# A helical minibinder against a DUF2958 domain-containing protein

The site on this bacterial DUF2958 domain-containing protein mixes aromatic and aliphatic side chains with glutamates and basic residues, many of them on loops. A binder has to cover the nonpolar surface without stranding charged groups away from water or a partner.

Target sequence: MKLLTKEIEKKLPPLSTNDNKKPEDIQIIIKFFHAYSNWTWYAIEGEREGDDFVFYGYVRGCENELGHFSLSELEEIRIKGIGIERDMYFGKHSLAEAMAKRL

The starting design, a 78-residue minibinder, presented two helices to the site: NRERALRNSIRMLKFLVAAYINQIRSLRAALAAVRGGGSSASGMSEEELEAEIEDNEEILEEAEEILERFEARLRALQ

The predicted pose of the binder on its target:
Amino acid sequence: MKLLTKEIEKKLPPLSTNDNKKPEDIQIIIKFFHAYSNWTWYAIEGEREGDDFVFYGYVRGCENELGHFSLSELEEIRIKGIGIERDMYFGKHSLAEAMAKRL
Amino acid sequence: NRERALRNSIRMLKFLVAAYINQIRSLRAALAAVRGGGSSASGMSEEELEAEIEDNEEILEEAEEILERFEARLRALQ
Repeated sequence: MKLLTKEIEKKLPPLSTNDNKKPEDIQIIIKFFHAYSNWTWYAIEGEREGDDFVFYGYVRGCENELGHFSLSELEEIRIKGIGIERDMYFGKHSLAEAMAKRL
Repeated sequence: NRERALRNSIRMLKFLVAAYINQIRSLRAALAAVRGGGSSASGMSEEELEAEIEDNEEILEEAEEILERFEARLRALQ
């Protein structure tokens, strides 16, 4: 599936936009997941960097922490034919909610 | 921020590789127990354990290939 559409890209604020906000006041824009590995990415910010797009958000999988992740790397991860997917049914959630439990 | 993202992806892939190595080790121990006339903790048959090991080995190989590609990419950035 297409991970980043132009419609969704318009919703993403640039990197560092949420630096002065509390987690409960930060909206998650996109949830990505890998059904096979149980990895989950909650993007709150993003911007173009060269031919790539870099997100910032909360990553659950090993250390469950805030960090950067790239669109091209997400698109390249495919294990036994299973790639990264965008949650099409993800509702309105704050960063604080995602940090408290898996959504 | 591309290097930071790449380092994070590599860390996650290394974690996955280690997890599958450990799981395969556990499955091989279970298989050996069943072949020796015992039973596995999960109740899996010899054939089910063999299939599970093969499945996990394929996943591990594919994860290692991605990891090698990303590690080579990181070295090229440095």

All structures and changes in binding described here came from computation, not experiment. Each mutant was made from, and compared with, the working design, meaning the best design up to that point. Residues belong to the binder unless identified as the target's.

## The amino terminus and the middle of helix 2

By prediction, the N1Y/R2I mutant should bind less tightly than the starting design. N1 had hydrogen-bonded to target E49 and H68, and both original residues had made backbone hydrogen bonds with target E49. The replacements kept only packing, which now extended to target L15 and V54. The added nonpolar contact apparently did not repay the lost bonds.

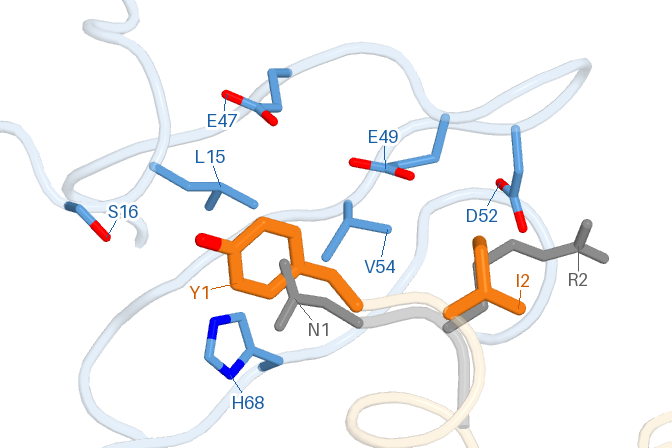
N1Y/R2I, with old side chains in gray, new ones in orange and target residues, including E49, V54 and H68, in blue. These views use one predicted model apiece and draw its polar contacts as dashes; a bond that most other predictions lack is treated as absent in the text.

For I59V/E62F versus the starting design, the prediction was weaker binding. The smaller V59 kept the same neighbors, target Y36, I79 and K80. F62 lay against the latter two but could not replace the hydrogen bond from E62 to the target K80 backbone, a plausible cost.

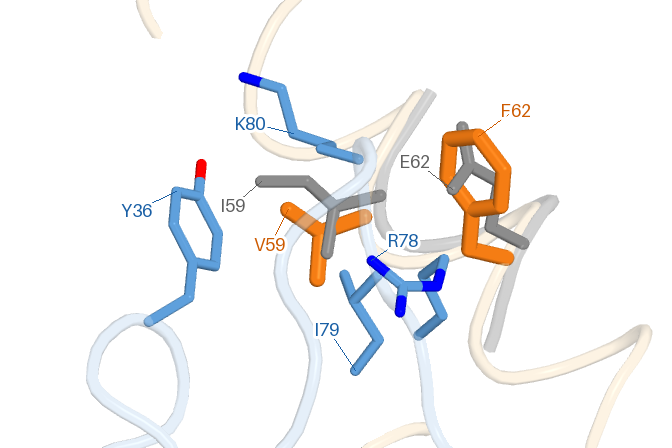
I59V/E62F beside target Y36, I79 and K80.

## Around target W39 and I77

Relative to the starting design, R11K/F15D strengthened the predicted association. K11 kept arginine's salt bridges to target E63 and E65 and added packing against target W39 and C62. F15 had touched only target C62, whereas D15 also met target W39 and hydrogen-bonded to it, as a carboxylate can with an indole NH. Either mutation could have supplied the gain, and both entered the working design.

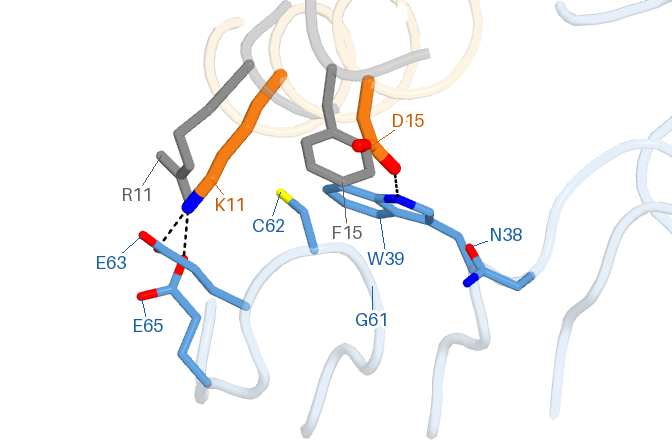
R11K/F15D beside target W39, C62, E63 and E65.

Calculations indicated that D15F/I66L disfavored complex formation. Restoring phenylalanine removed the hydrogen bond to target W39, and K11 also lost its packing on that ring. L66 touched target I77, as isoleucine had, but its different shape could still have contributed.

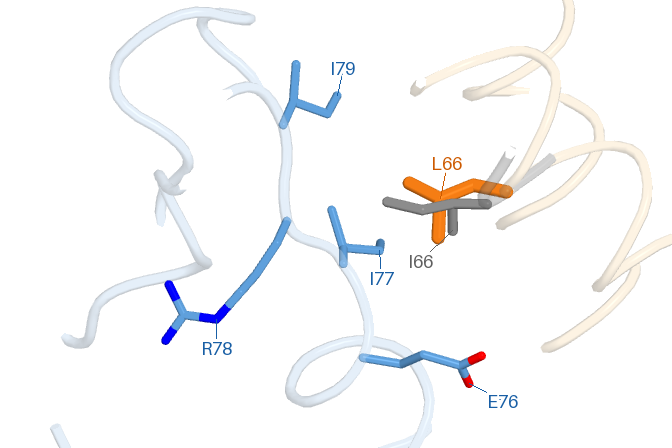
I66L beside target E76, I77 and I79.

Introducing K11Y/I66E was predicted to weaken binding greatly. Y11 offered a hydrogen bond to target E63 in place of lysine's salt bridges, while E66 only grazed target I77. Removing a positive charge and adding a negative one probably suited this acidic site poorly.

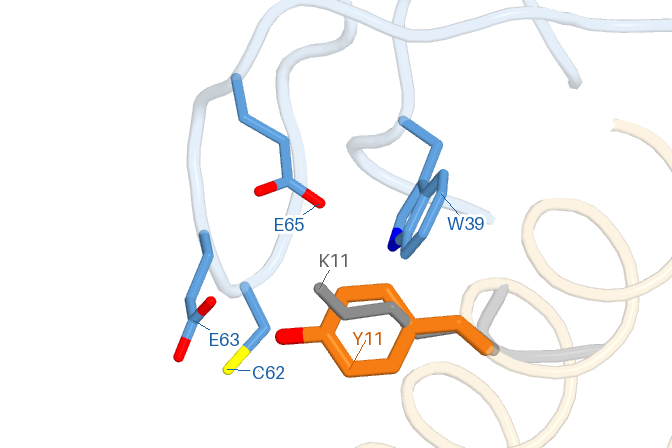
K11Y beside target W39, C62, E63 and E65.

With R4K/M12Y, the binder appeared in the calculations to bind more tightly. K4 rested on target H68 as arginine had. Y12 kept methionine's contacts with target W39 and W41, reached target I77, and hydrogen-bonded to target H34 and S37. A ring filling this pocket more fully seemed the likelier source of the gain. Both mutations were carried forward.

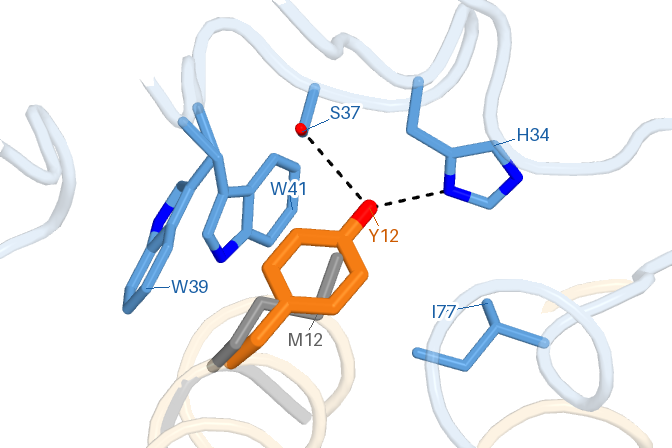
M12Y among target H34, S37, W39, W41 and I77.

The S9Q/Y12M mutant was expected to bind less tightly than this new working design. Q9 touched target I77 but gave up serine's hydrogen bond to target E73. M12 still met the target tryptophans, without tyrosine's reach to target H34 and S37. Either loss could have mattered.

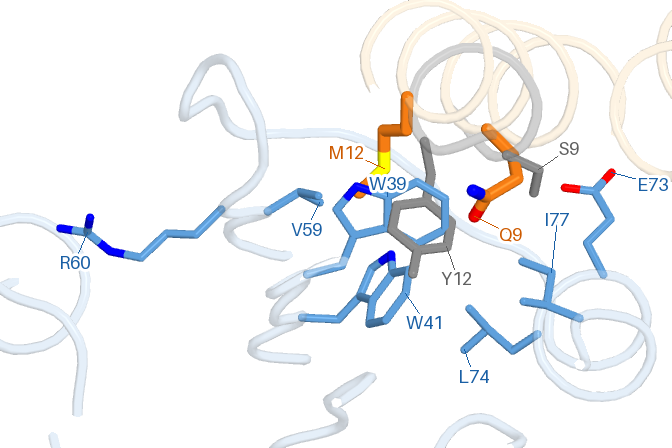
S9Q/Y12M beside target W39, W41, E73 and I77.

## Along the target from H68 to R78

Set against the working design, A5F/R73K came out weaker in predicted binding. A5 had fitted against target H68, F69 and S70; the larger F5 lost target F69 and extended toward target E49 and V54. K73 preserved the salt bridge to target E76, so bulk at position 5 was the more obvious suspect.

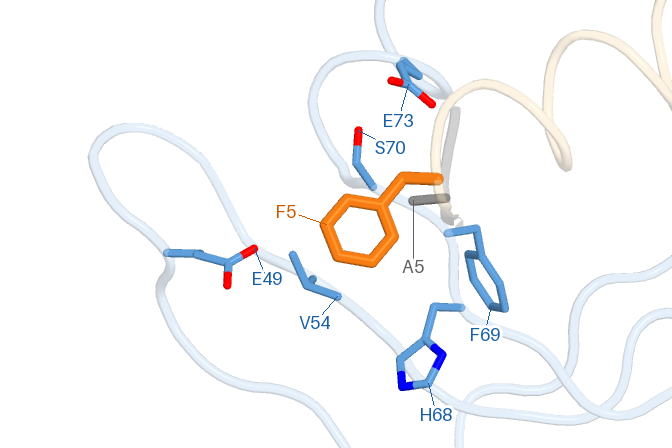
A5F beside target E49, V54, H68, F69 and S70.

Relative to the working design, L13M/I66W left the computed association about the same and was not kept. M13 made only glancing contact, where leucine had made none consistently. W66 traded packing on target I79 for target E76 and hydrogen-bonded to the target R78 backbone, but R69 lost its salt bridge to target E76. Gains and losses may have cancelled.

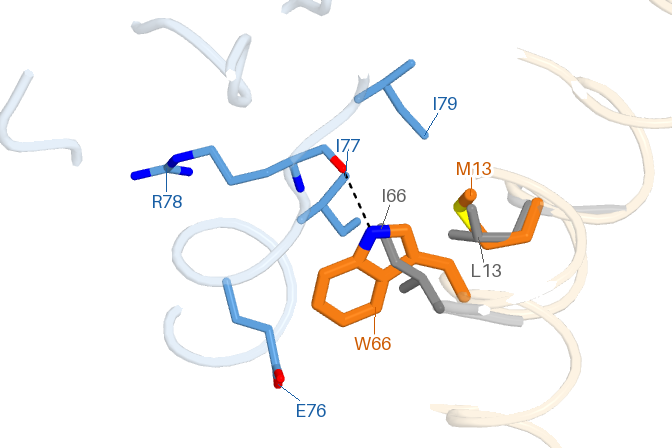
L13M/I66W beside target E76, I77, R78 and I79.

Calculations indicated that Y12T/R73M strongly disfavored the complex. Of tyrosine's partners, the short threonine retained only target W39, and the uncharged M73 lost the salt bridge to target E76. An underfilled pocket and a missing charge pair could both have contributed.

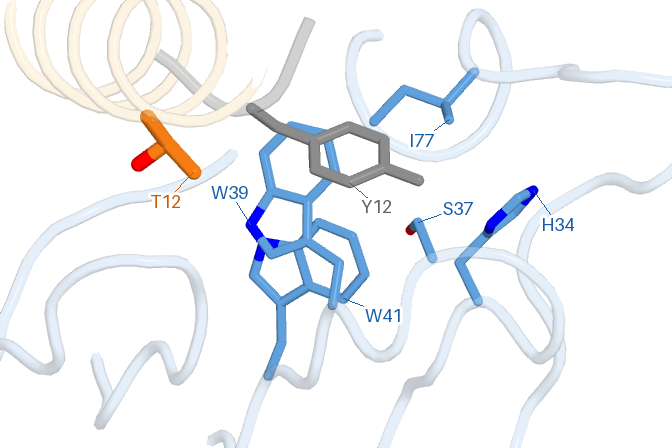
Y12T among target H34, S37, W39, W41 and I77.

Introducing S9R/Y20M was expected to weaken binding sharply. S9 had hydrogen-bonded to target E73, while Y20 had only brushed target Y36. The mutant could not be placed reliably on the target, so no new contacts explained the result. Arginine may simply have been too large for serine's space.

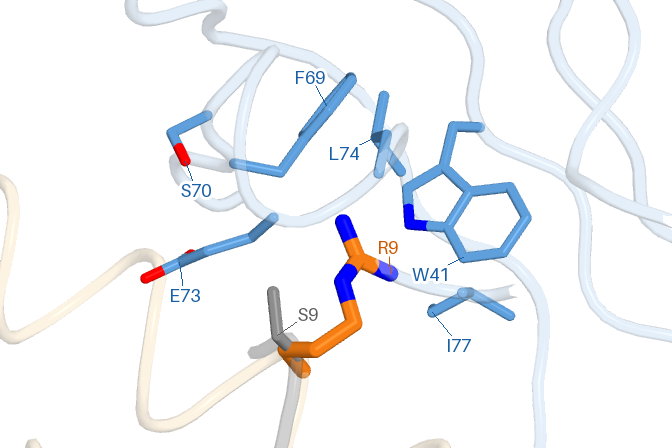
S9R beside target W41, F69, E73 and I77.

## Helix 1 and the target tryptophans

With D15F/R69K, the modelled binder appeared to bind about as tightly, and the working design stood. F15 packed against target W39 and C62 without aspartate's hydrogen bond, and K69 maintained the salt bridge to target E76. This suggested that D15 was dispensable here, and that I66L may have mattered in the earlier D15F/I66L mutant, although the backgrounds differed.

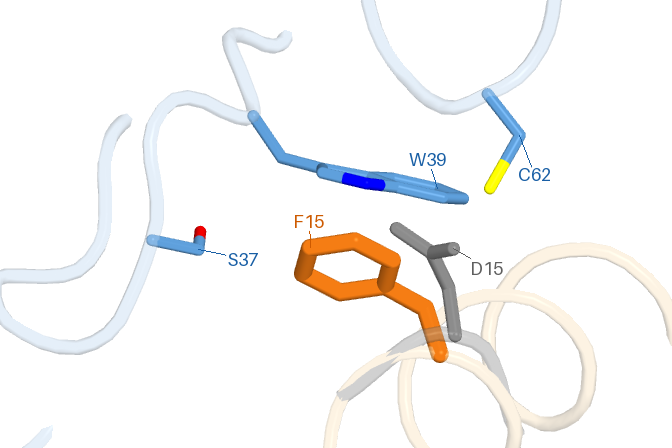
D15F beside target S37, W39 and C62.

The K11H/L16N mutant should, by prediction, bind far less tightly than the working design. Histidine, shorter than lysine and mostly neutral, touched target W39 but formed no salt bridges to target E63 and E65. N16 scarcely reached target Y36, where leucine had packed. As with K11Y/I66E, a large predicted loss accompanied removal of the charge at position 11.

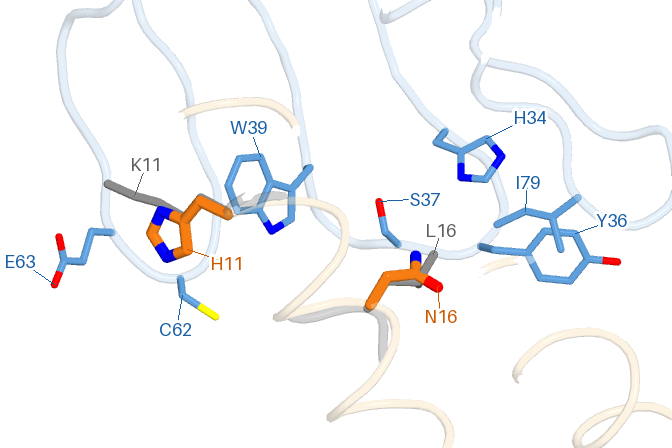
K11H/L16N beside target Y36, S37, W39 and E63.

For K4T/Y12L versus the working design, the prediction was much weaker binding. T4 still touched target H68. L12 packed against target W39, W41 and V59 but lost tyrosine's contacts with target H34, S37 and I77, suggesting that hydrophobicity alone did not satisfy this pocket.

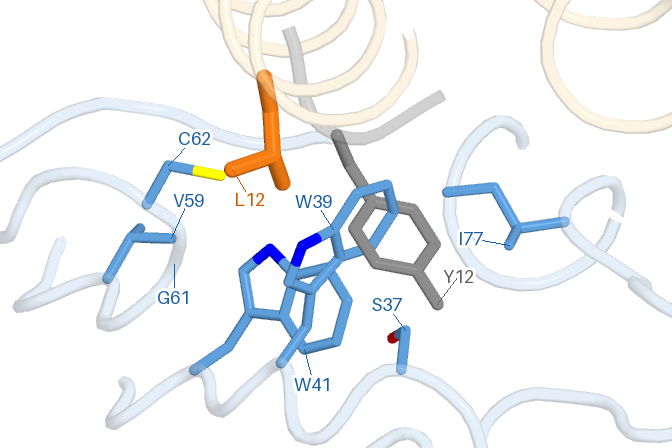
Y12L among target S37, W39, W41 and V59.

Relative to the working design, N8M/Y12F did not appreciably alter the predicted association and was not adopted. M8 exchanged a hydrogen bond to target W41 for packing on target V59 and E65. F12 lacked tyrosine's hydrogen bonds but still contacted target S37, W39, W41 and I77. The ring therefore seemed more important than its hydroxyl, unless M8 compensated.

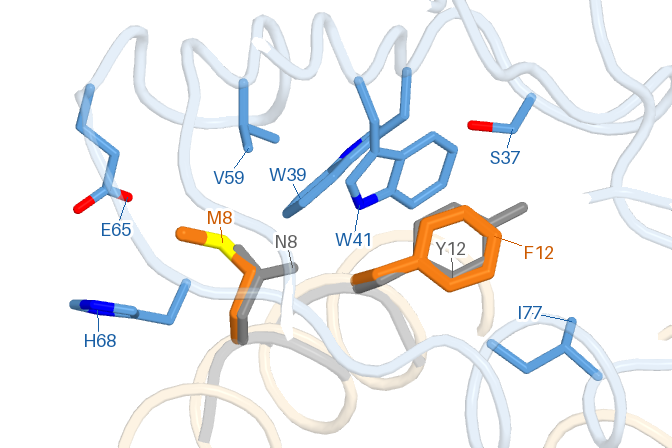
N8M/Y12F beside target S37, W39, W41, V59 and E65.

## Helix 2 and the target loop from I77 to K80

Calculations indicated that L13Y/E62Q strongly disfavored complex formation. Q62 retained glutamate's packing and its hydrogen bond to the target K80 backbone, and Y13 gained contact with target I77, so the local contacts did not explain the loss. Elsewhere, N8 lost its bond to target W41 and K11 its packing on target W39 and C62. Tyrosine may have shifted helix 1, or the charge at position 62 may have mattered.

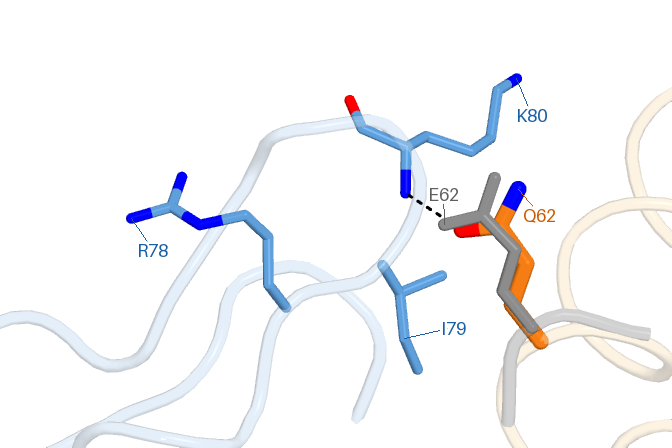
E62Q beside target R78, I79 and K80.

Introducing Y20F/E58L was predicted to leave binding about the same, and neither mutation was kept. F20 settled against target Y36, which tyrosine had only skimmed. L58 still touched target K80 but lacked glutamate's salt bridge, which was perhaps minor or offset by the new packing.

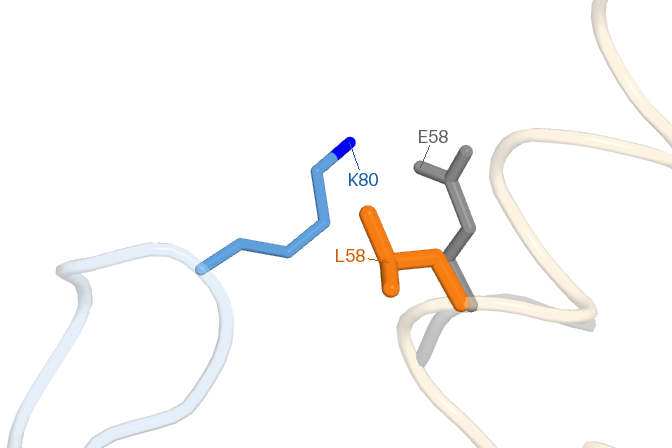
E58L beside target K80.

With K4Y/I66W, the modelled binder appeared to hold the target about as tightly, leaving the working design unchanged. Y4 rested on target H68 as lysine had. W66 again gained a hydrogen bond to the target R78 backbone, while the R69 salt bridge and F70 packing with target E76 were lost, apparently another even exchange.

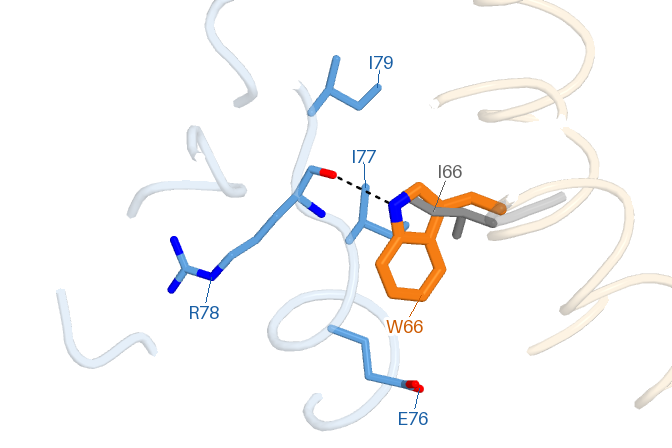
I66W beside target E76, I77, R78 and I79.

## The whole interface

The best design overall carried R4K/R11K/M12Y/F15D and was predicted to bind far better than the start, with a confidently modelled interface.

Final sequence: NREKALRNSIKYLKDLVAAYINQIRSLRAALAAVRGGGSSASGMSEEELEAEIEDNEEILEEAEEILERFEARLRALQ

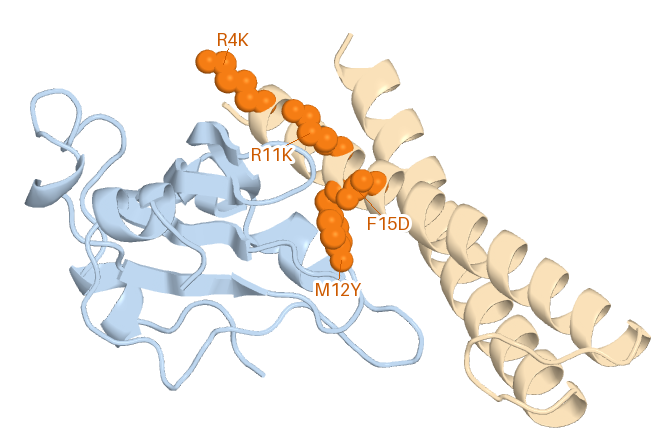
The final complex, with the target pale blue, the binder pale orange and the R4K/R11K/M12Y/F15D side chains as orange spheres.

Because mutations came in pairs, the preferences of single positions remained inferences. On helix 1, the predictions favored an aromatic ring at position 12, tyrosine or phenylalanine, against target W39 and W41, and a flexible positive side chain at 11, pairing with target E63 and E65. They also favored keeping the small A5 and S9, and leucine at 16 against target Y36.

On helix 2, the favored arrangement placed nonpolar residues at 59 and 66 against the target loop bearing I77 and I79, glutamate at 62 beside target K80, and basic residues at 69 and 73 near target E76. Positions 4, 8, 15, 20 and 58 each tolerated a substitution in at least one pairing, as did 66 with tryptophan.

The predictions argued against nonaromatic residues at 12, loss of the charge at 11, bulk at 5 or 9, an acid at 66, and trading the hydrogen bonds at positions 1, 2 and 62 for packing alone.